Designing a nanobody against holo-[acyl-carrier-protein] synthase

The target is a holo-[acyl-carrier-protein] synthase from Bacillota, an enzyme that attaches the phosphopantetheine arm to acyl carrier protein. The site is a mostly helical surface where hydrophobic side chains lie among acidic ones, and the binder is a 119-residue nanobody.

Target sequence: MCYGEIMVLGIGIDIIEIARVERALERRGRLLERLFTSQEIAYCMDRGRPGASLAARFAAKEAVRKACSSVFPGEVLPWLHIEISMDNGRPMVNLLGNTALKADRNGIREVLVSLSHSREYACASALVLGDKV

Starting nanobody: QVQLQESGGGLVQPGGSLRLSCAASGFTFSGYWMYWVRQAPEKGLEWVSTIDPDSDSTYYKDSVKGRFTVSRDNAKNTLYLQMNSLKPEDAAQYYCATFSFTSGGIKYRGQGTQVTVSS

Here is the predicted structure of the unmutated complex.
Amino acid sequence: MCYGEIMVLGIGIDIIEIARVERALERRGRLLERLFTSQEIAYCMDRGRPGASLAARFAAKEAVRKACSSVFPGEVLPWLHIEISMDNGRPMVNLLGNTALKADRNGIREVLVSLSHSREYACASALVLGDKV
Amino acid sequence: QVQLQESGGGLVQPGGSLRLSCAASGFTFSGYWMYWVRQAPEKGLEWVSTIDPDSDSTYYKDSVKGRFTVSRDNAKNTLYLQMNSLKPEDAAQYYCATFSFTSGGIKYRGQGTQVTVSS
């Protein structure tokens, strides 16, 4: 537990149809690198259904955007600045580039995420934790 | 009938190079994303590289980035993998495969070609 008051600054959830993501990626080869970092691509392409893993990460990025909206009103976070990585099987959020600097200045200490998918849908939730200002 | 025939494998010393080829027939090769996957003894299939239908985008497993280059020639219905700076951990049976996001992954796979790396 951090010193001072660690608060939930925002929460977000998103659900997306896996097949829609798969069709979009199928049609546009460059879309993959426009939405996902190289680490995310390498991890997902090694999964049994890469499109489902990518759809879950896209939902996670959307959930993070929504969770951050109360901290960054009117700002749209770039997709590539929200990286979903794995640490011992647990998904982690890395905020990158200028977004990381803005997050720190606005008191964000951590972004938590959870992802899941079924056969048809991927979903994610995100929780932004930080200092009350 | 869909056929994928890999060739170009062999024995090479560490640091050496090989170029794999995959000849495709029985389908519209230019319409498919293509995969290179590999399998070492007693291990599962491991993704190595992917290329889109138009060669606009290529993707690599981190451990092969900078050493391997995937390419294709749609006029010849052939997929290639240039492997440089080969390491013992690259030794495996290498397969080309058709890939489709909408089909959930690999759809057709060839019989493979063996790459052996030893001093």
């Amino acid at each position: 537990m951090c010193y001072g008051e660690i608060m939930v600054l925002g929460i977000g959830i998103d659900i997306i149809e896996i097949a829609r993501v798969e069709r979009a990626l199928e049609r546009r080869g460059r879309l993959l690198e426009r939405l996902f970092t190289s680490q995310e691509i390498a991890y997902c392409m090694d999964r049994g259904r890469p499109g489902a893993s990518l759809a879950a990460r896209f939902a996670a990025k959307e959930a993070v955007r929504k969770a951050c909206s109360s901290v960054f009103p009117g700002e749209v976070l770039p997709w590539l600045h929200i990286e979903i990585s794995m640490d011992n099987g647990r998904p982690m959020v890395n905020l990158l580039g200028n977004t990381a600097l803005k997050a720190d200045r606005n008191g964000i200490r951590e972004v938590l995420v959870s992802l899941s998918h079924s056969r048809e849908y991927a979903c994610a939730s995100a929780l932004v934790l930080g200092d009350k200002v | 009938q869909v056929q994928l025939q890999e060739s170009g494998g062999g024995l090479v010393q560490p640091g050496g190079s090989l170029r794999l080829s995959c000849a495709a027939s029985g389908f519209t090769f230019s319409g498919y994303w293509m995969y290179w996957v590999r399998q070492a003894p007693e291990k599962g299939l491991e993704w190595v590289s992917t290329i889109d239908p138009d060669s606009d985008s290529t993707y690599y497993k981190d451990s092969v980035k900078g050493r391997f280059t995937v390419s294709r020639d749609n006029a010849k219905n052939t997929l290639y993998l240039q492997m440089n700076s080969l390491k013992p951990e690259d030794a495996a049976q290498y397969y080309c495969a058709t890939f489709s996001f909408t089909s959930g992954g690999i759809k057709y796979r060839g019989q493979g070609t063996q790459v052996t790396v030893s001093s």

All the structures and binding effects described here are computed, and none has been measured. Residues are numbered sequentially along each chain, without an antibody numbering scheme.

In the starting model, the nanobody uses its three variable loops, CDR1 to CDR3, and part of its framework. Phe101 in CDR3 rests against the target's Glu22, Leu25, Glu26, Met45 and Leu54, while its neighbours Ser100 and Thr102 hydrogen-bond to Glu26. The binder's Tyr35, Trp47, Thr50 and Phe99 gather around target Met45, and its Trp33 and Tyr59 meet target Gly29. Each round mutates the best design so far, called the parent sequence, and is compared with it.

Round 1 changes serine 100, phenylalanine 101 and glycine 104 all to tyrosine. Predicted affinity is far lower. In the parent, these CDR3 residues supply hydrogen bonds to target Glu26, hydrophobic packing, and a light touch on the target loop from Gly48 to Pro50. The variant has no reliable placement. Crowding is plausible, but no single tyrosine can be blamed.

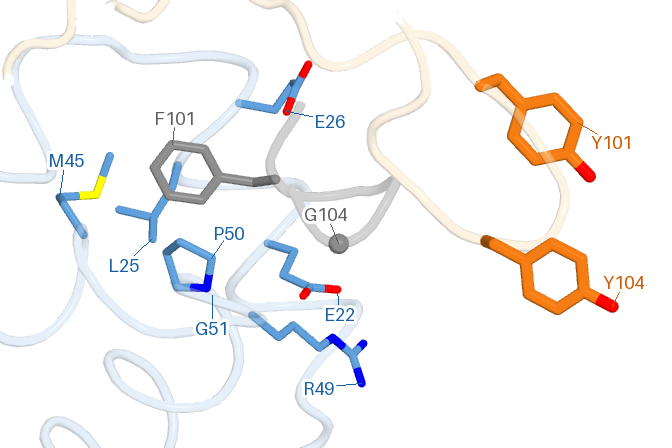
Tyr101 and Tyr104 overlaid on the parent pose near target Glu26, Met45 and Pro50, with old side chains gray, new ones orange and target residues blue. Throughout, dashed lines are the polar contacts of just the one model drawn; the text goes by what most predictions agree on, which may be fewer bonds.

Round 2 combines tyrosine 59 to glutamate, serine 100 to phenylalanine and phenylalanine 101 to isoleucine, and scores far below the parent sequence. Tyr59 in CDR2 ordinarily bonds to the target's Gly29 backbone and lies against Leu32 and Ile41, nonpolar company that may suit a carboxylate poorly. The new binding geometry is uncertain, and either CDR3 mutation could also be responsible.

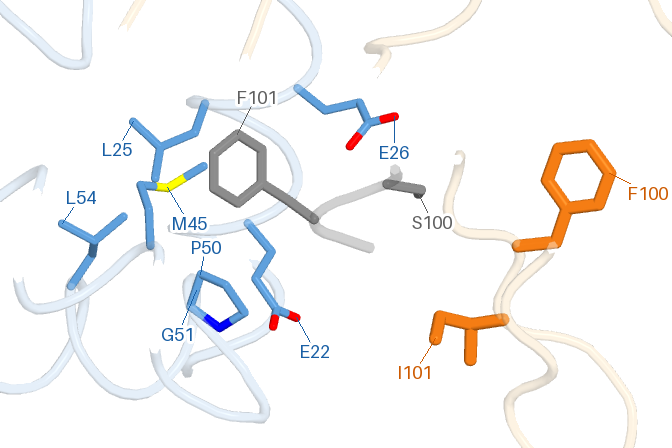
Phe100 and Ile101 laid onto the parent pose, near target Leu25, Glu26, Met45 and Leu54.

In round 3, tyrosine 35 goes to methionine, serine 100 to lysine and glycine 104 to aspartate. The set is predicted to be neutral, so the parent stays. Position 35 in CDR1 loses its hydrogen bond to the target's Met45 backbone, Lys100 leans on target Glu26 without serine's hydrogen bond, and Asp104 grazes target Gly48. Those bonds appear dispensable, although gains and losses could be cancelling.

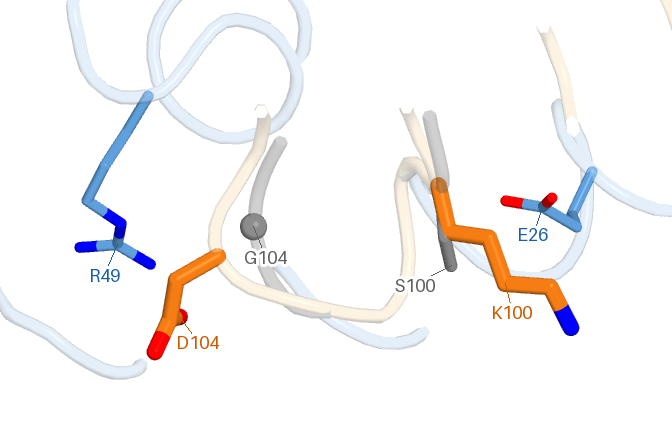
The mutations to Lys100 and Asp104, with target Glu26 and Arg49.

Round 4 changes lysine 107 to glutamine, which is expected to enhance affinity. Neither side chain at this CDR3 position keeps a steady hold on the target, so the contacts do not explain the gain. Gln107 becomes part of the parent sequence.

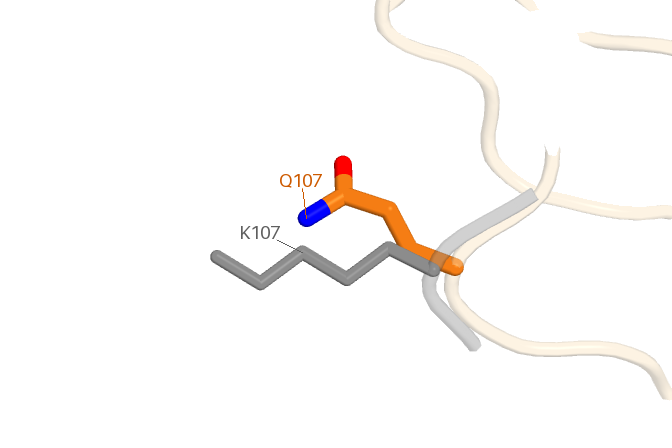
Lysine 107 to glutamine, with no target residue near enough to draw.

Round 5 takes phenylalanine 101 to lysine, and predicted affinity is much lower. The parent's ring sits against the target's Leu25, Met45 and Leu54, whereas the variant cannot be placed with confidence. Despite the glutamates nearby, a flexible, charged chain is probably a poor substitute on this hydrophobic patch.

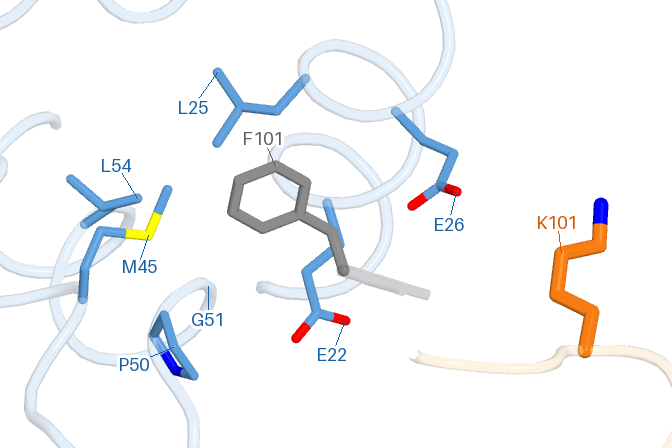
Phenylalanine 101 to lysine on the parent pose, among target Glu22, Leu25, Glu26, Met45 and Leu54.

Glutamine 107 to glutamate, in round 6, is predicted to be strongly deleterious. Gln107 has no lasting target contact to lose, and the variant yields no dependable complex. Extra negative charge might be unwelcome near an acidic site, which would fit glutamate but would not explain why glutamine outscores lysine.

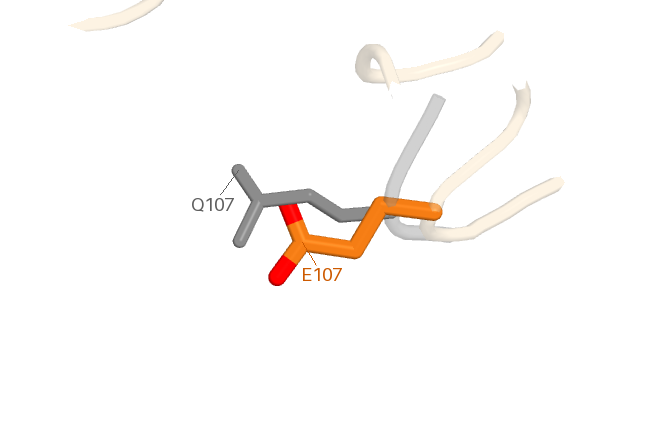
Glutamine 107 to glutamate on the parent pose, with no target residue within drawing range.

Round 7 changes aspartate 52 to asparagine and scores below the parent sequence. This CDR2 position loosens its contact with target Gly29, and the binder's Trp33 and Tyr59 lose their packing and hydrogen bond there, respectively. Salt bridges appear from binder Asp56 to target Arg30 and from binder Lys61 to target Asp46, but apparently do not compensate. Exposed salt bridges often add little, because water already solvates both partners well.

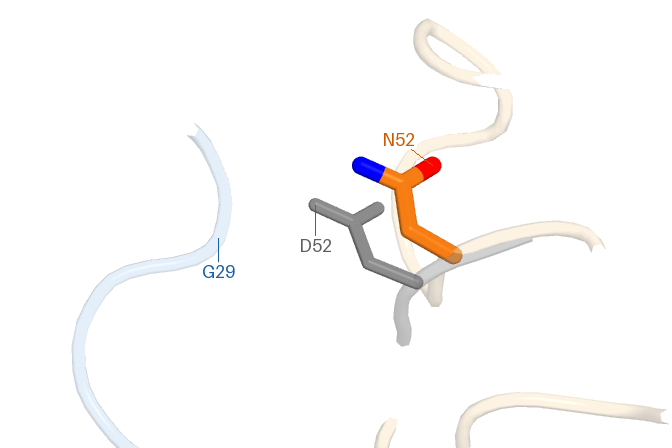
Aspartate 52 to asparagine beside target Gly29.

Round 8 brings serine 57 to aspartate, phenylalanine 99 to serine and glycine 104 to arginine. Together they are expected to reduce affinity sharply. In the parent, Ser57 in CDR2 skims the target's Gly29, Arg30 and Glu33, while Phe99 rests on target Pro50 and Gly104 passes close by. Repulsion from Glu33, lost aromatic packing and added bulk are all candidates, but there is no trustworthy new pose to check.

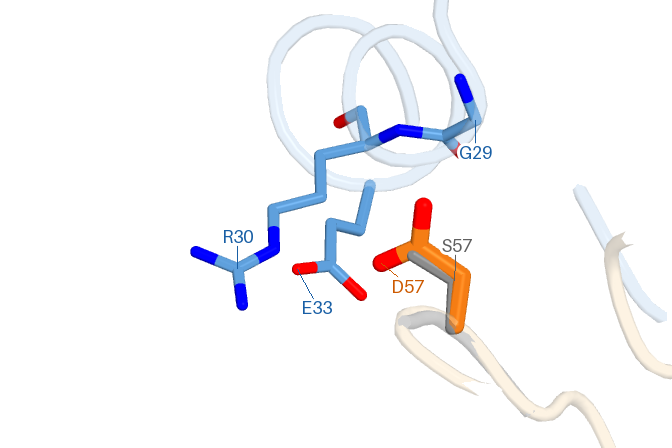
Serine 57 to aspartate on the parent pose, near target Gly29, Arg30 and Glu33.

With phenylalanine 101 to methionine in round 9, predicted affinity is far lower. Methionine is hydrophobic, like the target's Leu25, Met45 and Leu54 around the original ring, yet the model finds no convincing arrangement. This suggests that the patch needs the flat, rigid shape of phenylalanine as well as its nonpolar character.

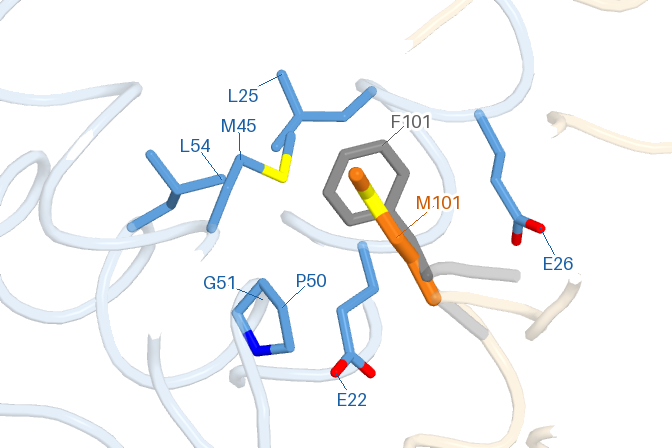
Phenylalanine 101 to methionine, with target Leu25, Met45, Pro50 and Leu54.

Round 10 changes glycine 105 to leucine and scores far below the parent. This CDR3 glycine only brushes target Pro50, and the leucine variant's position on the target is unresolved. There may be no room for a side chain, or the loop may need backbone angles that glycine adopts most easily.

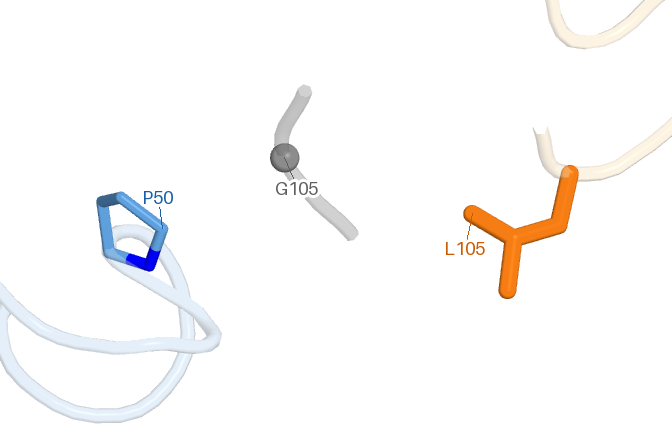
Glycine 105 to leucine overlaid on the parent pose beside target Pro50.

Round 11 joins phenylalanine 101 to serine, glycine 104 to tryptophan and glycine 105 to tyrosine. The combination is predicted to be highly deleterious. It takes the ring off the target's hydrophobic patch and adds large rings where glycines pass target Pro50, leaving no credible pose. The result agrees with the single mutations at 101 and 105, without separating the causes.

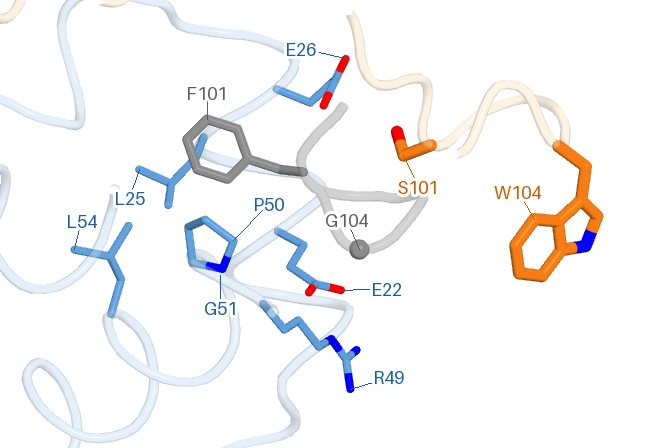
Ser101 and Trp104 on the parent pose, near target Leu25, Arg49, Pro50 and Leu54.

Serine 100 to aspartate, in round 12, is expected to reduce affinity greatly. Serine hydrogen-bonds to target Glu26, while the aspartate variant has no well-defined binding mode. Since round 3 gives up the same bond at no net cost, repulsion between neighbouring carboxylates is a likelier cause than the missing bond.

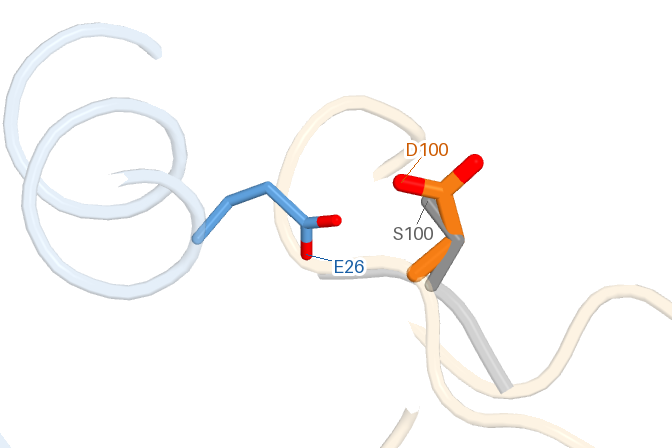
Serine 100 to aspartate next to target Glu26.

Round 13 changes tyrosine 35 to asparagine, and predicted affinity is higher. The shorter side chain hardly reaches target Met45, giving up tyrosine's packing and hydrogen bond. Elsewhere, binder Trp33 gains a bond to the target's Glu26 backbone, Ser57 settles against target Arg30, and Tyr59 against target Glu33. Asparagine may let the nanobody seat itself better, a benefit not seen with the longer methionine in round 3's combination. Asn35 is carried forward.

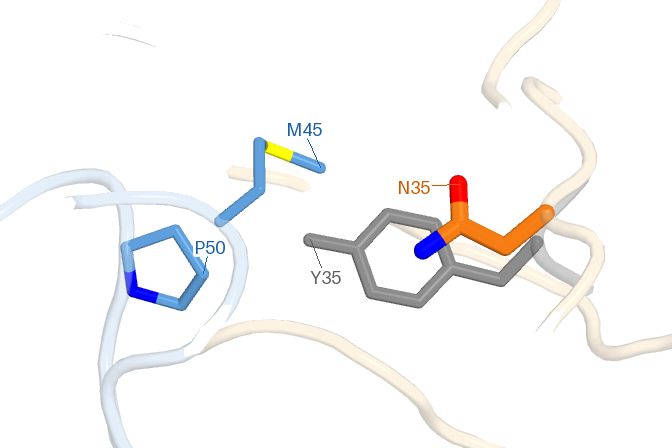
Tyrosine 35 to asparagine, with target Met45 and Pro50.

Round 14 tries tryptophan 33 to lysine, which scores far below the new parent sequence. The CDR1 tryptophan covers target Glu26 and Gly29 and bonds to the Glu26 backbone, whereas lysine forms a salt bridge with target Glu33. Binder Asp52 ends up near that same negative charge, and binder Trp47 and Ser57 lose hydrogen bonds. The ion pair seems a poor trade for the ring and the fit around it.

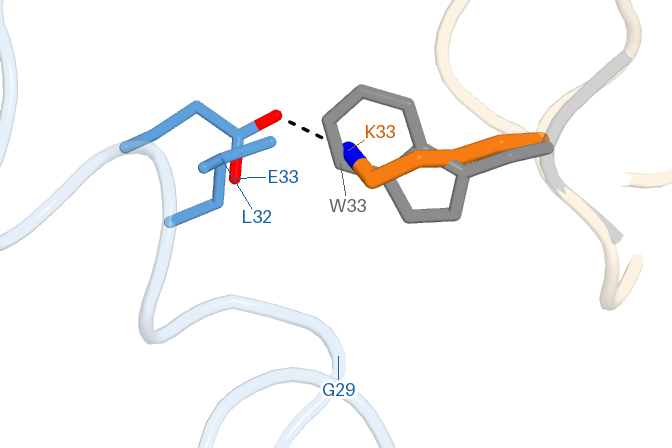
Tryptophan 33 to lysine, with the parent laid onto the new pose near target Gly29, Leu32 and Glu33.

In round 15, aspartate 52 to isoleucine is predicted to be neutral and is not kept. The position's contact moves from target Gly29 to Glu33. Binder Trp33 picks up target Leu32, and binder Asp54 engages target Gly29 and Arg30, but hydrogen bonds from the binder's Trp33, Trp47 and Ser57 disappear. Unlike the rearrangement with asparagine, this one appears to break even.

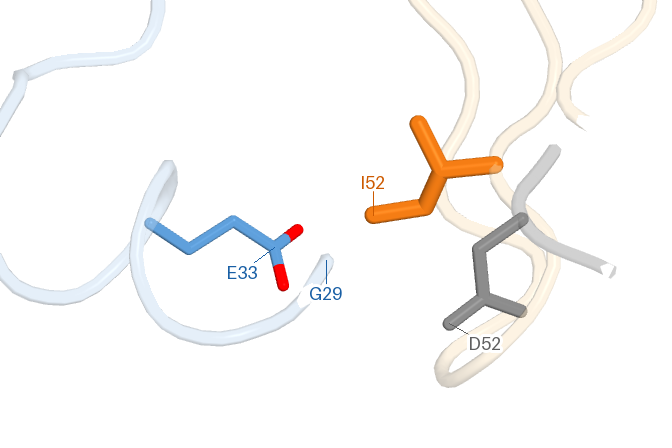
Aspartate 52 to isoleucine, with target Gly29 and Glu33.

Round 16 changes tyrosine 32 to serine, serine 57 to glycine and serine 103 to alanine. The trio is predicted to be beneficial and enters the parent sequence. Positions 32 in CDR1 and 103 in CDR3 have no persistent target contact before or after. Gly57 gives up serine's bond to the target's Gly29 backbone and its packing against Arg30. The contacts leave the gain unexplained, and no one mutation can take the credit.

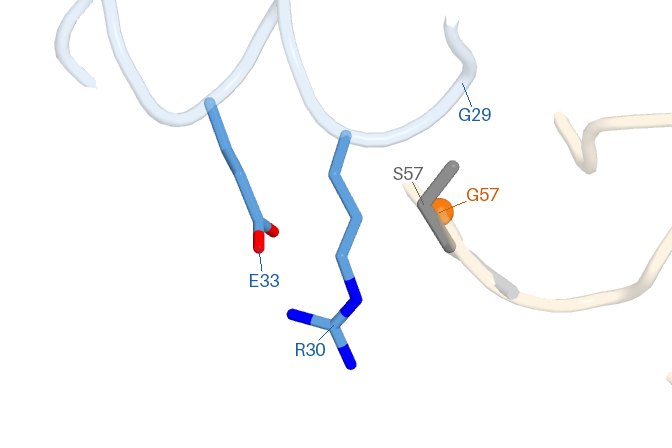
Serine 57 to glycine near target Gly29, Arg30 and Glu33.

Round 17 combines asparagine 35 to leucine, phenylalanine 101 to valine and glycine 104 to asparagine. Predicted affinity is much lower. Of the replaced residues, only Phe101 makes more than glancing contact, and valine may be too short to span the target's Leu25, Met45 and Leu54. With several mutations and no reliable pose, that remains an inference.

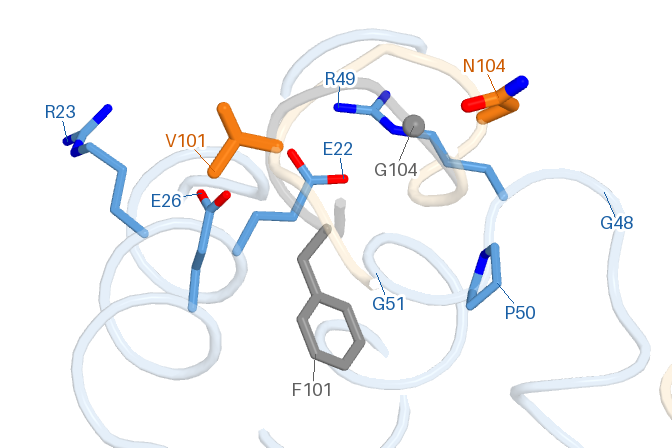
The mutations to Val101 and Asn104, with target Glu22, Glu26, Arg49 and Pro50.

Round 18 changes asparagine 35 to tryptophan, tyrosine 59 to methionine and phenylalanine 101 to leucine, and scores far below the parent. It returns bulk beside target Met45, removes the tyrosine that bonds to target Gly29, and replaces the ring on the hydrophobic patch. Any of these could matter, and the modelled complex is too uncertain to say which.

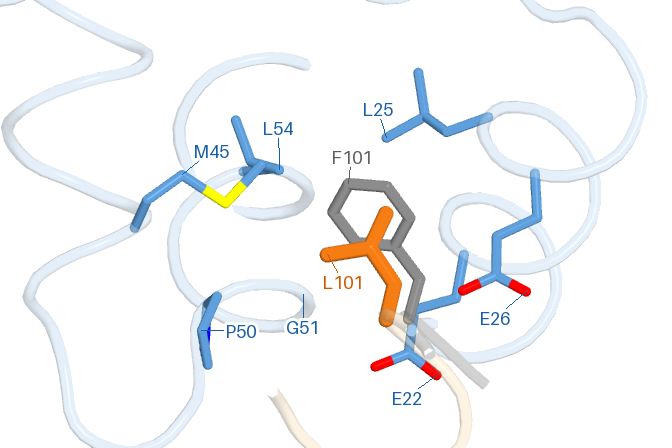
Phenylalanine 101 to leucine, with target Leu25, Glu26, Met45 and Leu54.

The best design overall is the one from round 16, carrying Ser32, Asn35, Gly57, Ala103 and Gln107. Its predicted affinity is far higher than the starting nanobody's, and its interface is modelled with confidence.

Final nanobody: QVQLQESGGGLVQPGGSLRLSCAASGFTFSGSWMNWVRQAPEKGLEWVSTIDPDSDGTYYKDSVKGRFTVSRDNAKNTLYLQMNSLKPEDAAQYYCATFSFTAGGIQYRGQGTQVTVSS

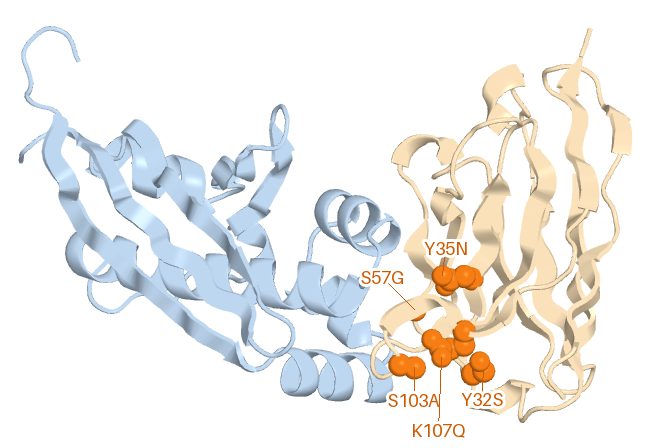
The whole final complex, with the target pale blue, the binder pale orange and side chains that differ from the start as orange spheres.

The predictions favor a binder that places phenylalanine at 101 against the target's Leu25, Met45 and Leu54. Every variant that replaces it, alone or in combination, scores far below its parent. They also favor hydrogen-bond donors around target Glu26, supplied here by Ser100, Trp33 and the backbone at 101 and 102. Aromatic side chains carry much of the remaining interface: Trp33 on target Glu26 and Gly29, Tyr59 on target Leu32, Glu33 and Ile41, and Trp47 and Phe99, helped by Thr50, around target Met45.

Around that core, the predictions prefer small or uncharged residues, with asparagine at 35, glycine at 105, glutamine at 107, and Ser32, Gly57 and Ala103 as a group. They argue against aspartate at 100, glutamate at 107, asparagine at 52 and a bulky residue at 105, and against giving up close packing around target Gly29 in exchange for new salt bridges.